Mutating a nanobody against an aldolase/citrate lyase family protein

The starting design is a 126-residue nanobody that lays its CDR3 along a strand of the target, an aldolase/citrate lyase family protein from Gammaproteobacteria (possibly just one domain of it). Every structure and outcome here comes from prediction, and none from a lab measurement.

Target: LIIDLEDSIPLAQKEAARALVPGIVERFRAQGRSDVMVRINQPLELAVRDLEAAVIAGVDAIKITKVEGPEHLRLLDEMVT

Starting nanobody: QVQLQESGGGLVQAGGSLRLSCAASGGDTSFLAMAWFRQAPGKAREFAAGISWNGRRTDYEDSVKGRFTISRDNAKNTMYLQMNSLKPEDTAVYYCAAGYALPLRSGRNEENYDYWGKGTQVTVSS

Folding the sequences together gives this model.
């Protein structure tokens, strides 16, 4: 299951979508699911906010559309550990 | 389009060793995670070993820990599985998997992976 904050959500609605993530994740967690993923936005300023909402108990992985290079990976890895 | 091609499978006697390779080509091969899964005859496919993008974090299913070693060479876009002390219960088709998900837990869920190889048969005889 993928909660998509990137492609499916218009910019004006991304903050509202982020606010729904914890409730959605908790509902699936309560059902025993361990396959919930969140797809984050590419621009760093959006990605930081996405990760604040998505790096929580019940999220198995973060989906990324494109990696820009090793420093991009290092930053993302640091932010989620 | 990304393609994953496994090689190195075959028939080996118990106690022997094999090294599997998974070469990635076509498209964006900057995978955040790669893994080996295996499917024994009549069984569901199961996680065997996984590795992070920089190779620093590895994970092994309990039954292979200490016997199998996963590694990756990003310059060659290739992942490896060194299988030592092989047992008949290791007999399976081994699949390479890769994807653009950053695992927050173990990376053992098949849904973390976007691309899959066709598999290579490993048969361990007694």
């Amino acid at each position: 299951l993928i909660i998509d904050l990137e492609d499916s959500i218009p910019l004006a609605q991304k903050e509202a979508a982020r606010a729904l993530v914890p409730g959605i994740v908790e509902r699936f967690r309560a059902q025993g699911r361990s396959d919930v993923m969140v797809r984050i936005n590419q621009p760093l300023e959006l990605a930081v906010r996405d990760l604040e909402a998505a790096v929580i108990a019940g999220v198995d992985a973060i989906k990324i559309t494109k990696v820009e290079g090793p420093e991009h990976l290092r930053l993302l890895d640091e932010m989620v550990t | 389009q990304v393609q994953l091609q496994e090689s190195g499978g075959g028939l080996v006697q118990a106690g022997g060793s094999l090294r599997l390779s998974c070469a990635a080509s076509g498209g964006d091969t900057s995978f955040l995670a790669m893994a080996w899964f295996r499917q024994a005859p009549g069984k569901a496919r199961e996680f065997a070993a996984g590795i992070s993008w920089n190779g620093r974090r590895t994970d092994y299913e309990d039954s292979v820990k200490g016997r199998f070693t996963i590694s990756r060479d990003n310059a060659k876009n290739t992942m490896y599985l060194q299988m030592n002390s092989l047992k008949p219960e290791d007999t399976a088709v081994y699949y390479c998997a890769a994807g653009y998900a950053l695992p927050l837990r173990s990376g053992r869920n098949e849904e973390n992976y976007d691309y899959w190889g066709k598999g290579t048969q490993v048969t361990v005889s007694s």

Numbering runs sequentially along each chain, without an antibody scheme. In CDR3, Y100, L102 and L104 make backbone hydrogen bonds to target I64, I62 and D60, respectively. CDR1 and CDR2 meet the target helix carrying L73, R74 and D77. Each round mutates the template, meaning the best design so far, and is compared with it.

Round 1 is L32Y/L102P/E111D. L32 touches target I64 and L73, L102 touches L76 and V80, and E111 bonds to the L1 backbone. Predicted affinity falls sharply, and no reliable pose emerges. Proline cannot donate a backbone hydrogen bond, which could disrupt pairing with target I62, but the mutations are not tested separately.

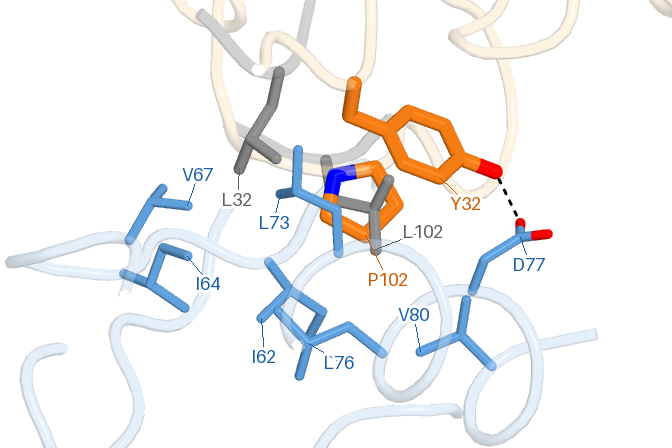
L102P and L32Y near target I62, I64, L73 and V80, with old side chains gray, new ones orange and target residues blue. The close-ups each come from a single predicted structure, whose polar contacts are dashed; the discussion ignores those that don't recur across predictions.

Round 2 tries P103Y/L104M/N109L. P103 grazes target D60 and A61, L104 nestles among V55, V59, I62 and V80, and N109 hydrogen-bonds to S34 and D60. The predicted effect is strongly negative. With no dependable placement of the binder, the cause is open, though all three changes could disturb how CDR3 fits.

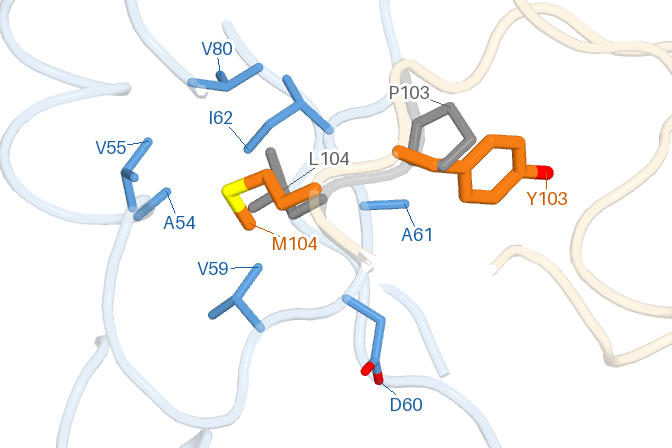
L104M and P103Y beside target V55, D60, A61 and I62.

Round 3 changes only the leucine in that hydrophobic pocket, with L104S. This is predicted to destabilize the complex severely, and the pose becomes uncertain. Small, polar serine probably leaves the pocket unfilled.

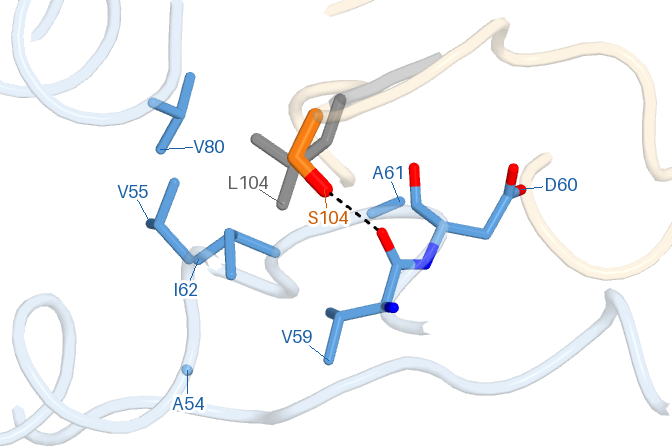
L104S among target V55, V59, I62 and V80.

Round 4 is L102I, at the leucine resting on target L76 and V80. Predicted affinity is about level, so the template stays. Isoleucine keeps the backbone bond and adds contact with target I62, I64 and D77, but binder N109 and N112 lose their bonds to target D60, perhaps cancelling the gain.

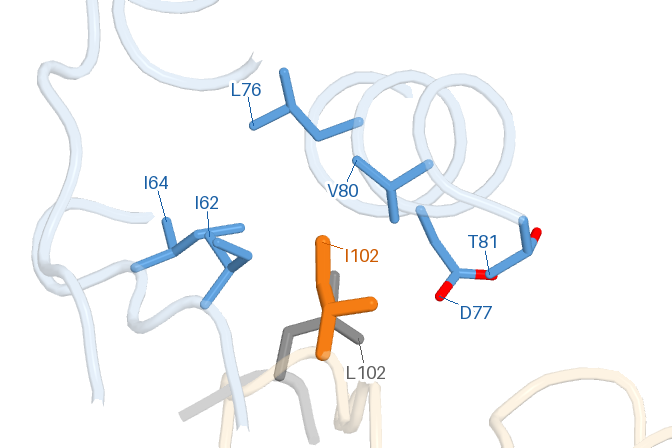
L102I with target I62, I64, L76, D77 and V80.

Round 5 combines D28I/R57F/L102I. D28 in CDR1 has no lasting contact, R57 in CDR2 forms a salt bridge with target D77, and L102 sits as before. The modelled interaction gets stronger, and this becomes the template. I28 lies against target V67, G69 and P70, I102 touches I64 and V80, and F57 makes no consistent contact. The new nonpolar patch at 28 is a plausible contributor, although its share cannot be separated out.

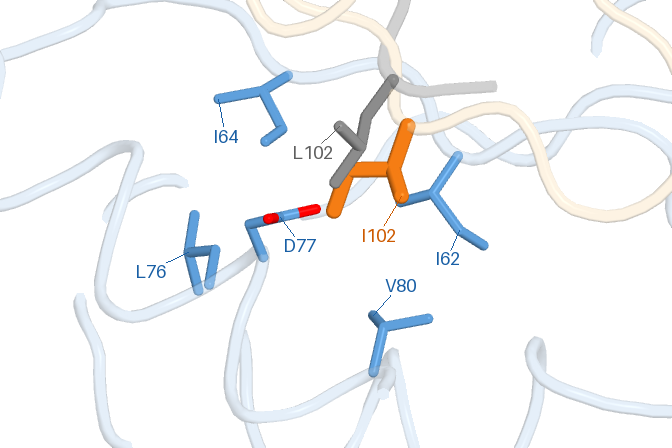
L102I next to target I62, I64 and V80.

Round 6 brings Y100F/A101N/L104V. Y100 lies on target V67 and L73, A101 touches K63, and L104 fills its pocket. Predicted affinity drops steeply, leaving no trustworthy pose. Valine may be too short for the pocket, but the other two mutations could also be responsible.

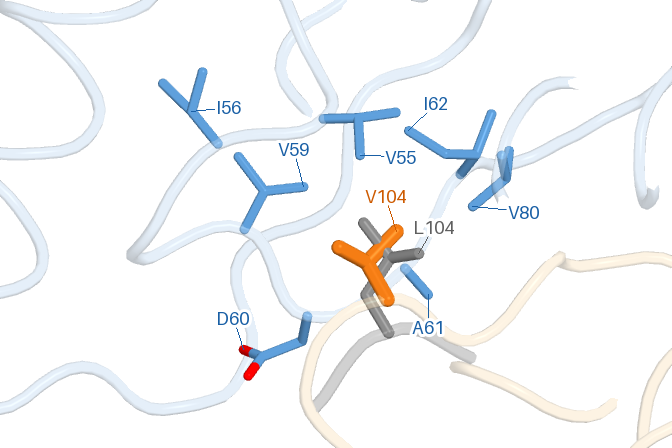
L104V among target V55, V59, I62 and V80.

Round 7 makes I102V, where isoleucine touches target I64 and V80. The predicted effect is negative. Valine keeps the backbone bond and V80 but no longer reaches I64, suggesting that the missing methyl group does useful packing.

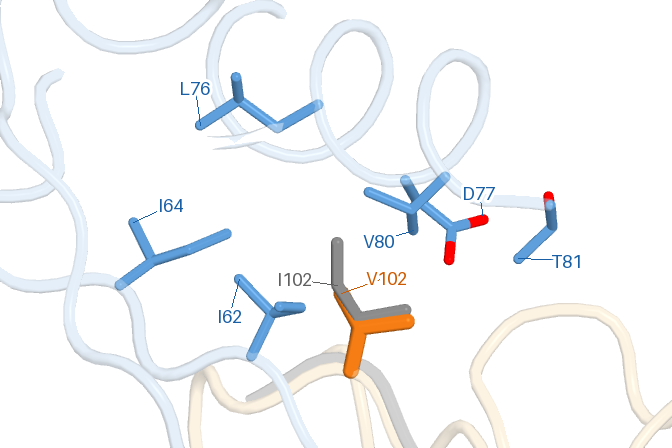
I102V with target I62, I64 and V80.

Round 8 is W53R, replacing a CDR2 tryptophan that leans on target R74. The change is predicted to stabilize the complex and joins the template. R53 lies against target D77 and forms salt bridges with D77 and E78. A long, flexible, positive side chain seems to suit this acidic stretch of helix better than a rigid ring system.

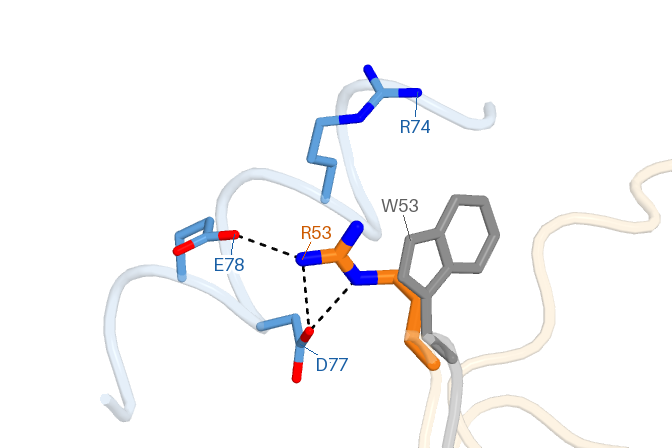
W53R facing target R74, D77 and E78.

Round 9 tests R53W/F57Y/I102L. R53 holds those salt bridges, F57 has no steady partner, and I102 touches target I62, I64 and V80. The modelled interaction gets much weaker. W53 rests on target L73 and R74, Y57 finds no partner either, and L102 packs only against V80. Losses at 53 and 102 probably add up, despite new bonds from binder N54 and R56 to target D77.

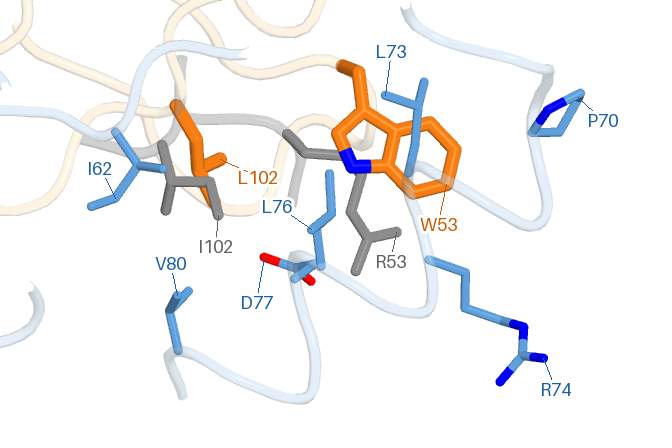
I102L and R53W near target I62, L73, R74, D77 and V80.

Round 10 is A101T/S106T/E111R. A101 and E111 contact target K63, while S106 touches D60 and pairs with its backbone. Predicted affinity hardly moves, and the template stands. T101 only brushes the strand, T106 stays on target D60 without the backbone bond, and R111 reaches I2 and M37. Modest gains and losses may balance.

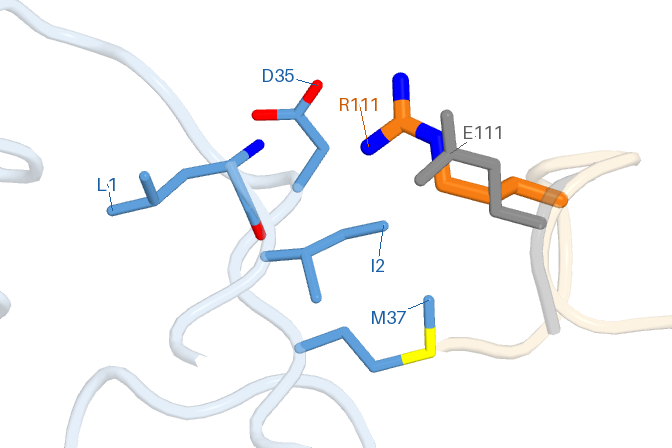
E111R near target L1, I2, D35 and M37.

Round 11 makes I102F, again at the residue between target I62, I64 and V80. The predicted effect is strongly negative. Phenylalanine keeps the backbone bond and touches target D77 and V80, but gives up packing on I62 and I64, while binder R53 loses its bridge to target E78. The ring probably fits poorly between strand and helix.

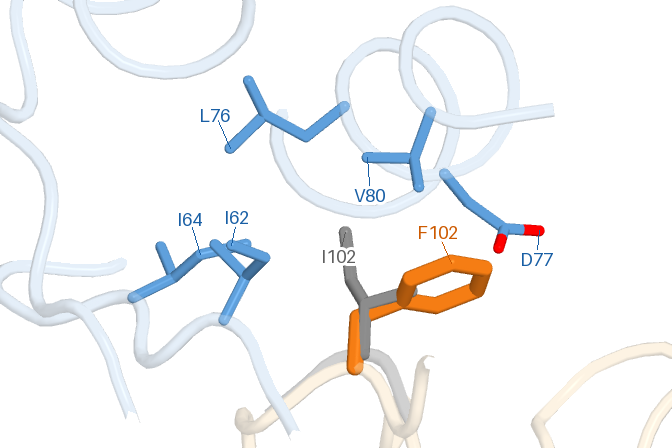
I102F with target I62, I64, D77 and V80.

Round 12 tries N109E on a residue that now just grazes target L1 and D35. The modelled interaction is essentially unchanged. E109 rests against target D35, where added contact may offset repulsion between like charges.

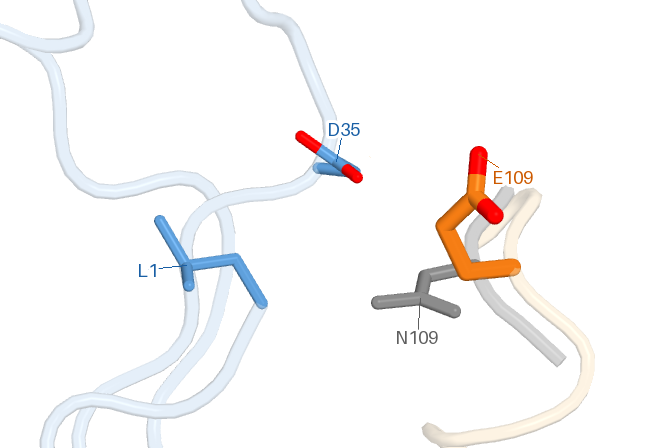
N109E beside target L1 and D35.

Round 13 is R53M, replacing the arginine paired with target D77 and E78. Predicted affinity holds steady, and the template keeps arginine. Methionine spreads across target L73, R74 and D77. So the charge is dispensable in the model, apparently because another long, flexible side chain can compensate through packing.

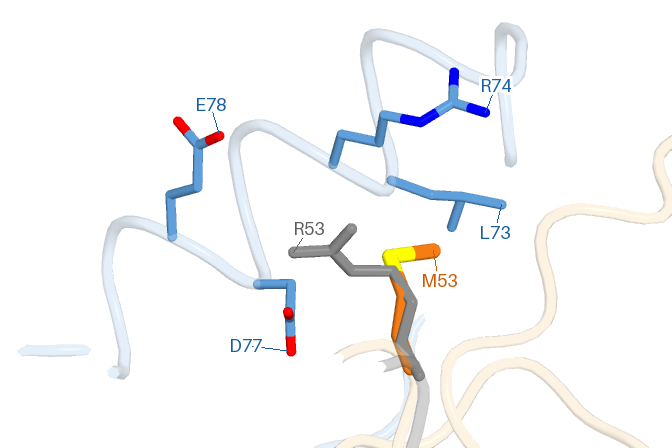
R53M against target L73, R74, D77 and E78.

Round 14 combines S30D/I102V/R105E. S30 touches target P70, I102 sits between strand and helix, and R105 forms a salt bridge with D60. The set is predicted to destabilize the complex. D30 gains a bridge to target R74, but V102 loses packing on I62 and I64, and E105 puts negative charge beside D60. Since I102V alone is already unfavorable, the charge reversal's cost is unclear.

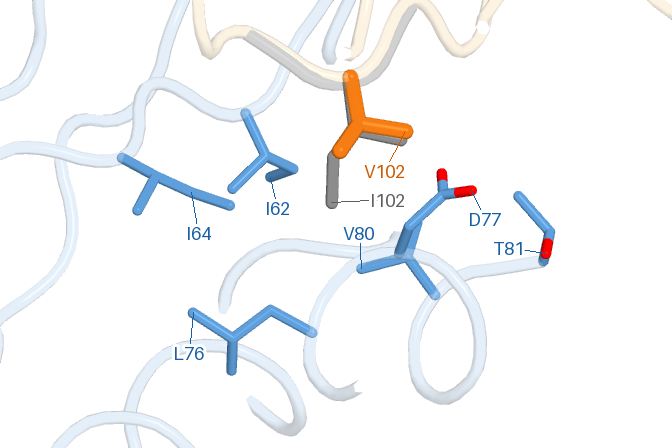
I102V near target I62, I64, L76 and V80.

Round 15 isolates S106T, at the serine that pairs with the backbone of target D60. The predicted effect is neutral. Threonine makes only glancing contact with D60, which suggests that the serine's bond contributes little.

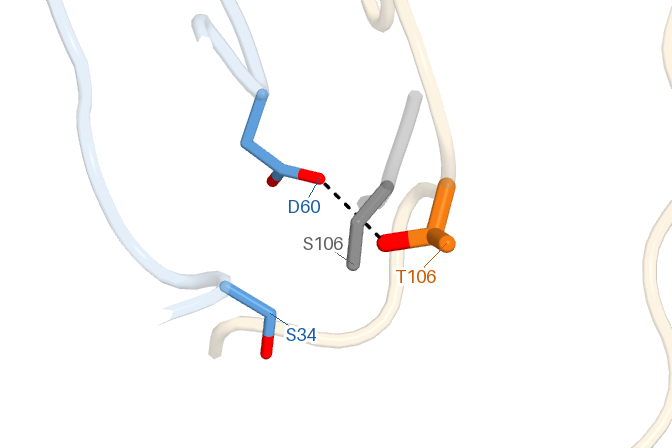
S106T with target S34 and D60.

Round 16 makes I102L alone, swapping the isoleucine on target I62, I64 and V80 for its isomer. Predicted affinity falls. Leucine touches target D77 and V80 but stops packing on I62 and I64, and binder R53 loses its bridge to target E78. The two isomers were level in round 4, so the preference seems to depend on the surrounding mutations.

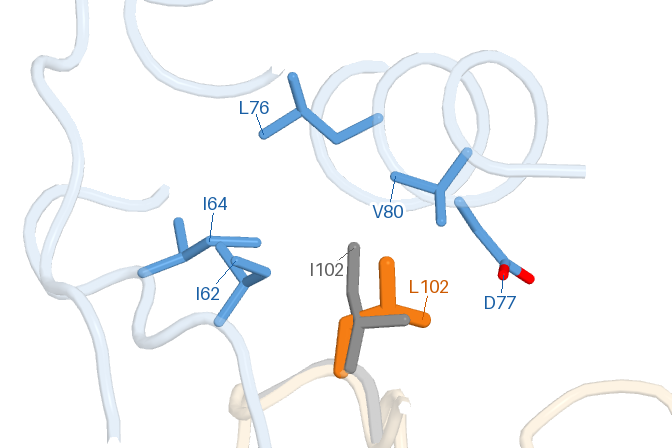
I102L with target I62, I64, D77 and V80.

Round 17 is S30H, at the CDR1 serine touching target P70. The modelled interaction stays about the same. Histidine adds contact with target L73, while binder R53 loses its salt bridges, so this may be an even trade.

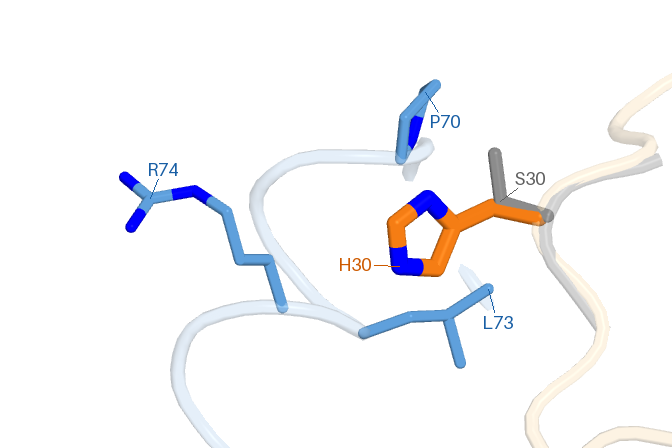
S30H near target P70, L73 and R74.

Round 18 tests I28D/R53D/E111R. I28 covers target V67, G69 and P70, R53 pairs with D77 and E78, and E111 bonds to K63. Predicted affinity falls a long way. D28 scarcely reaches target V67, D53 has no stable contact, and R111 bridges to target D35 while sitting near the like-charged R33. Losing the nonpolar patch and bringing an acid toward an acidic helix are likely causes, though neither is isolated.

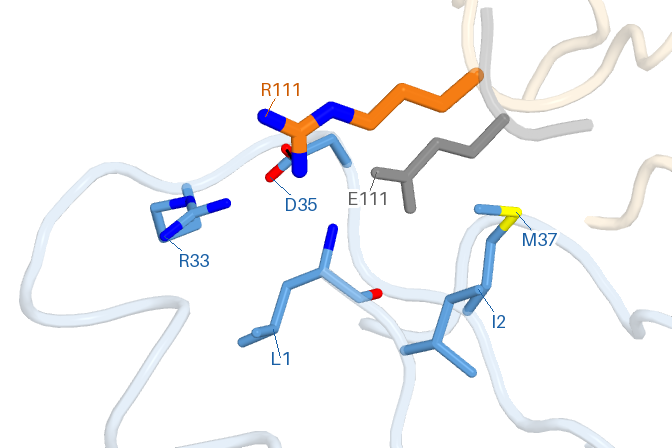
E111R near target R33, D35 and M37.

Round 19 makes A101M, where alanine touches target K63. There is no appreciable change in predicted affinity. Methionine also touches only K63, so its extra length appears to find nothing useful, and binder R53 and E111 lose some contacts.

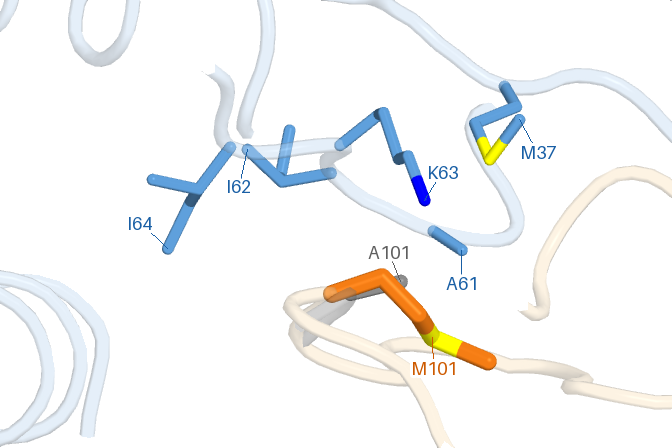
A101M beside target M37, I62 and K63.

The best design is the template from round 8, carrying D28I/W53R/R57F/L102I. Its predicted affinity is far above that of the start, and its interface is modelled with confidence.

Final nanobody: QVQLQESGGGLVQAGGSLRLSCAASGGITSFLAMAWFRQAPGKAREFAAGISRNGRFTDYEDSVKGRFTISRDNAKNTMYLQMNSLKPEDTAVYYCAAGYAIPLRSGRNEENYDYWGKGTQVTVSS

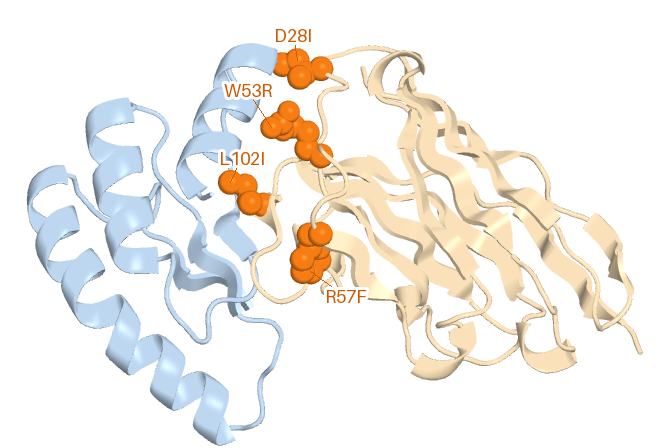
The whole final complex, with the target pale blue, the binder pale orange and side chains that differ from the start as orange spheres.

For this target, the predictions favor a CDR3 whose backbone pairs with target D60, I62 and I64, with leucine at binder 104 filling the pocket by target V55 and V59. At binder 102 they favor isoleucine, which reaches target I62, I64 and V80. In the improved design, valine and leucine do worse there, and phenylalanine much worse.

Around that core, they favor a long, flexible arginine or methionine at binder 53 against the target helix, and probably a hydrophobic residue at 28 on target V67 and P70. Binder R105 and D114 supply salt bridges to target D60 and K63, though neither is tested alone. Binder positions 30, 101, 106 and 109 accept the single mutations tried without a predicted gain. The changes to avoid are shrinking L104 and putting a ring at 102, and, on evidence from combined mutations only, placing acids at 28, 53 or 105.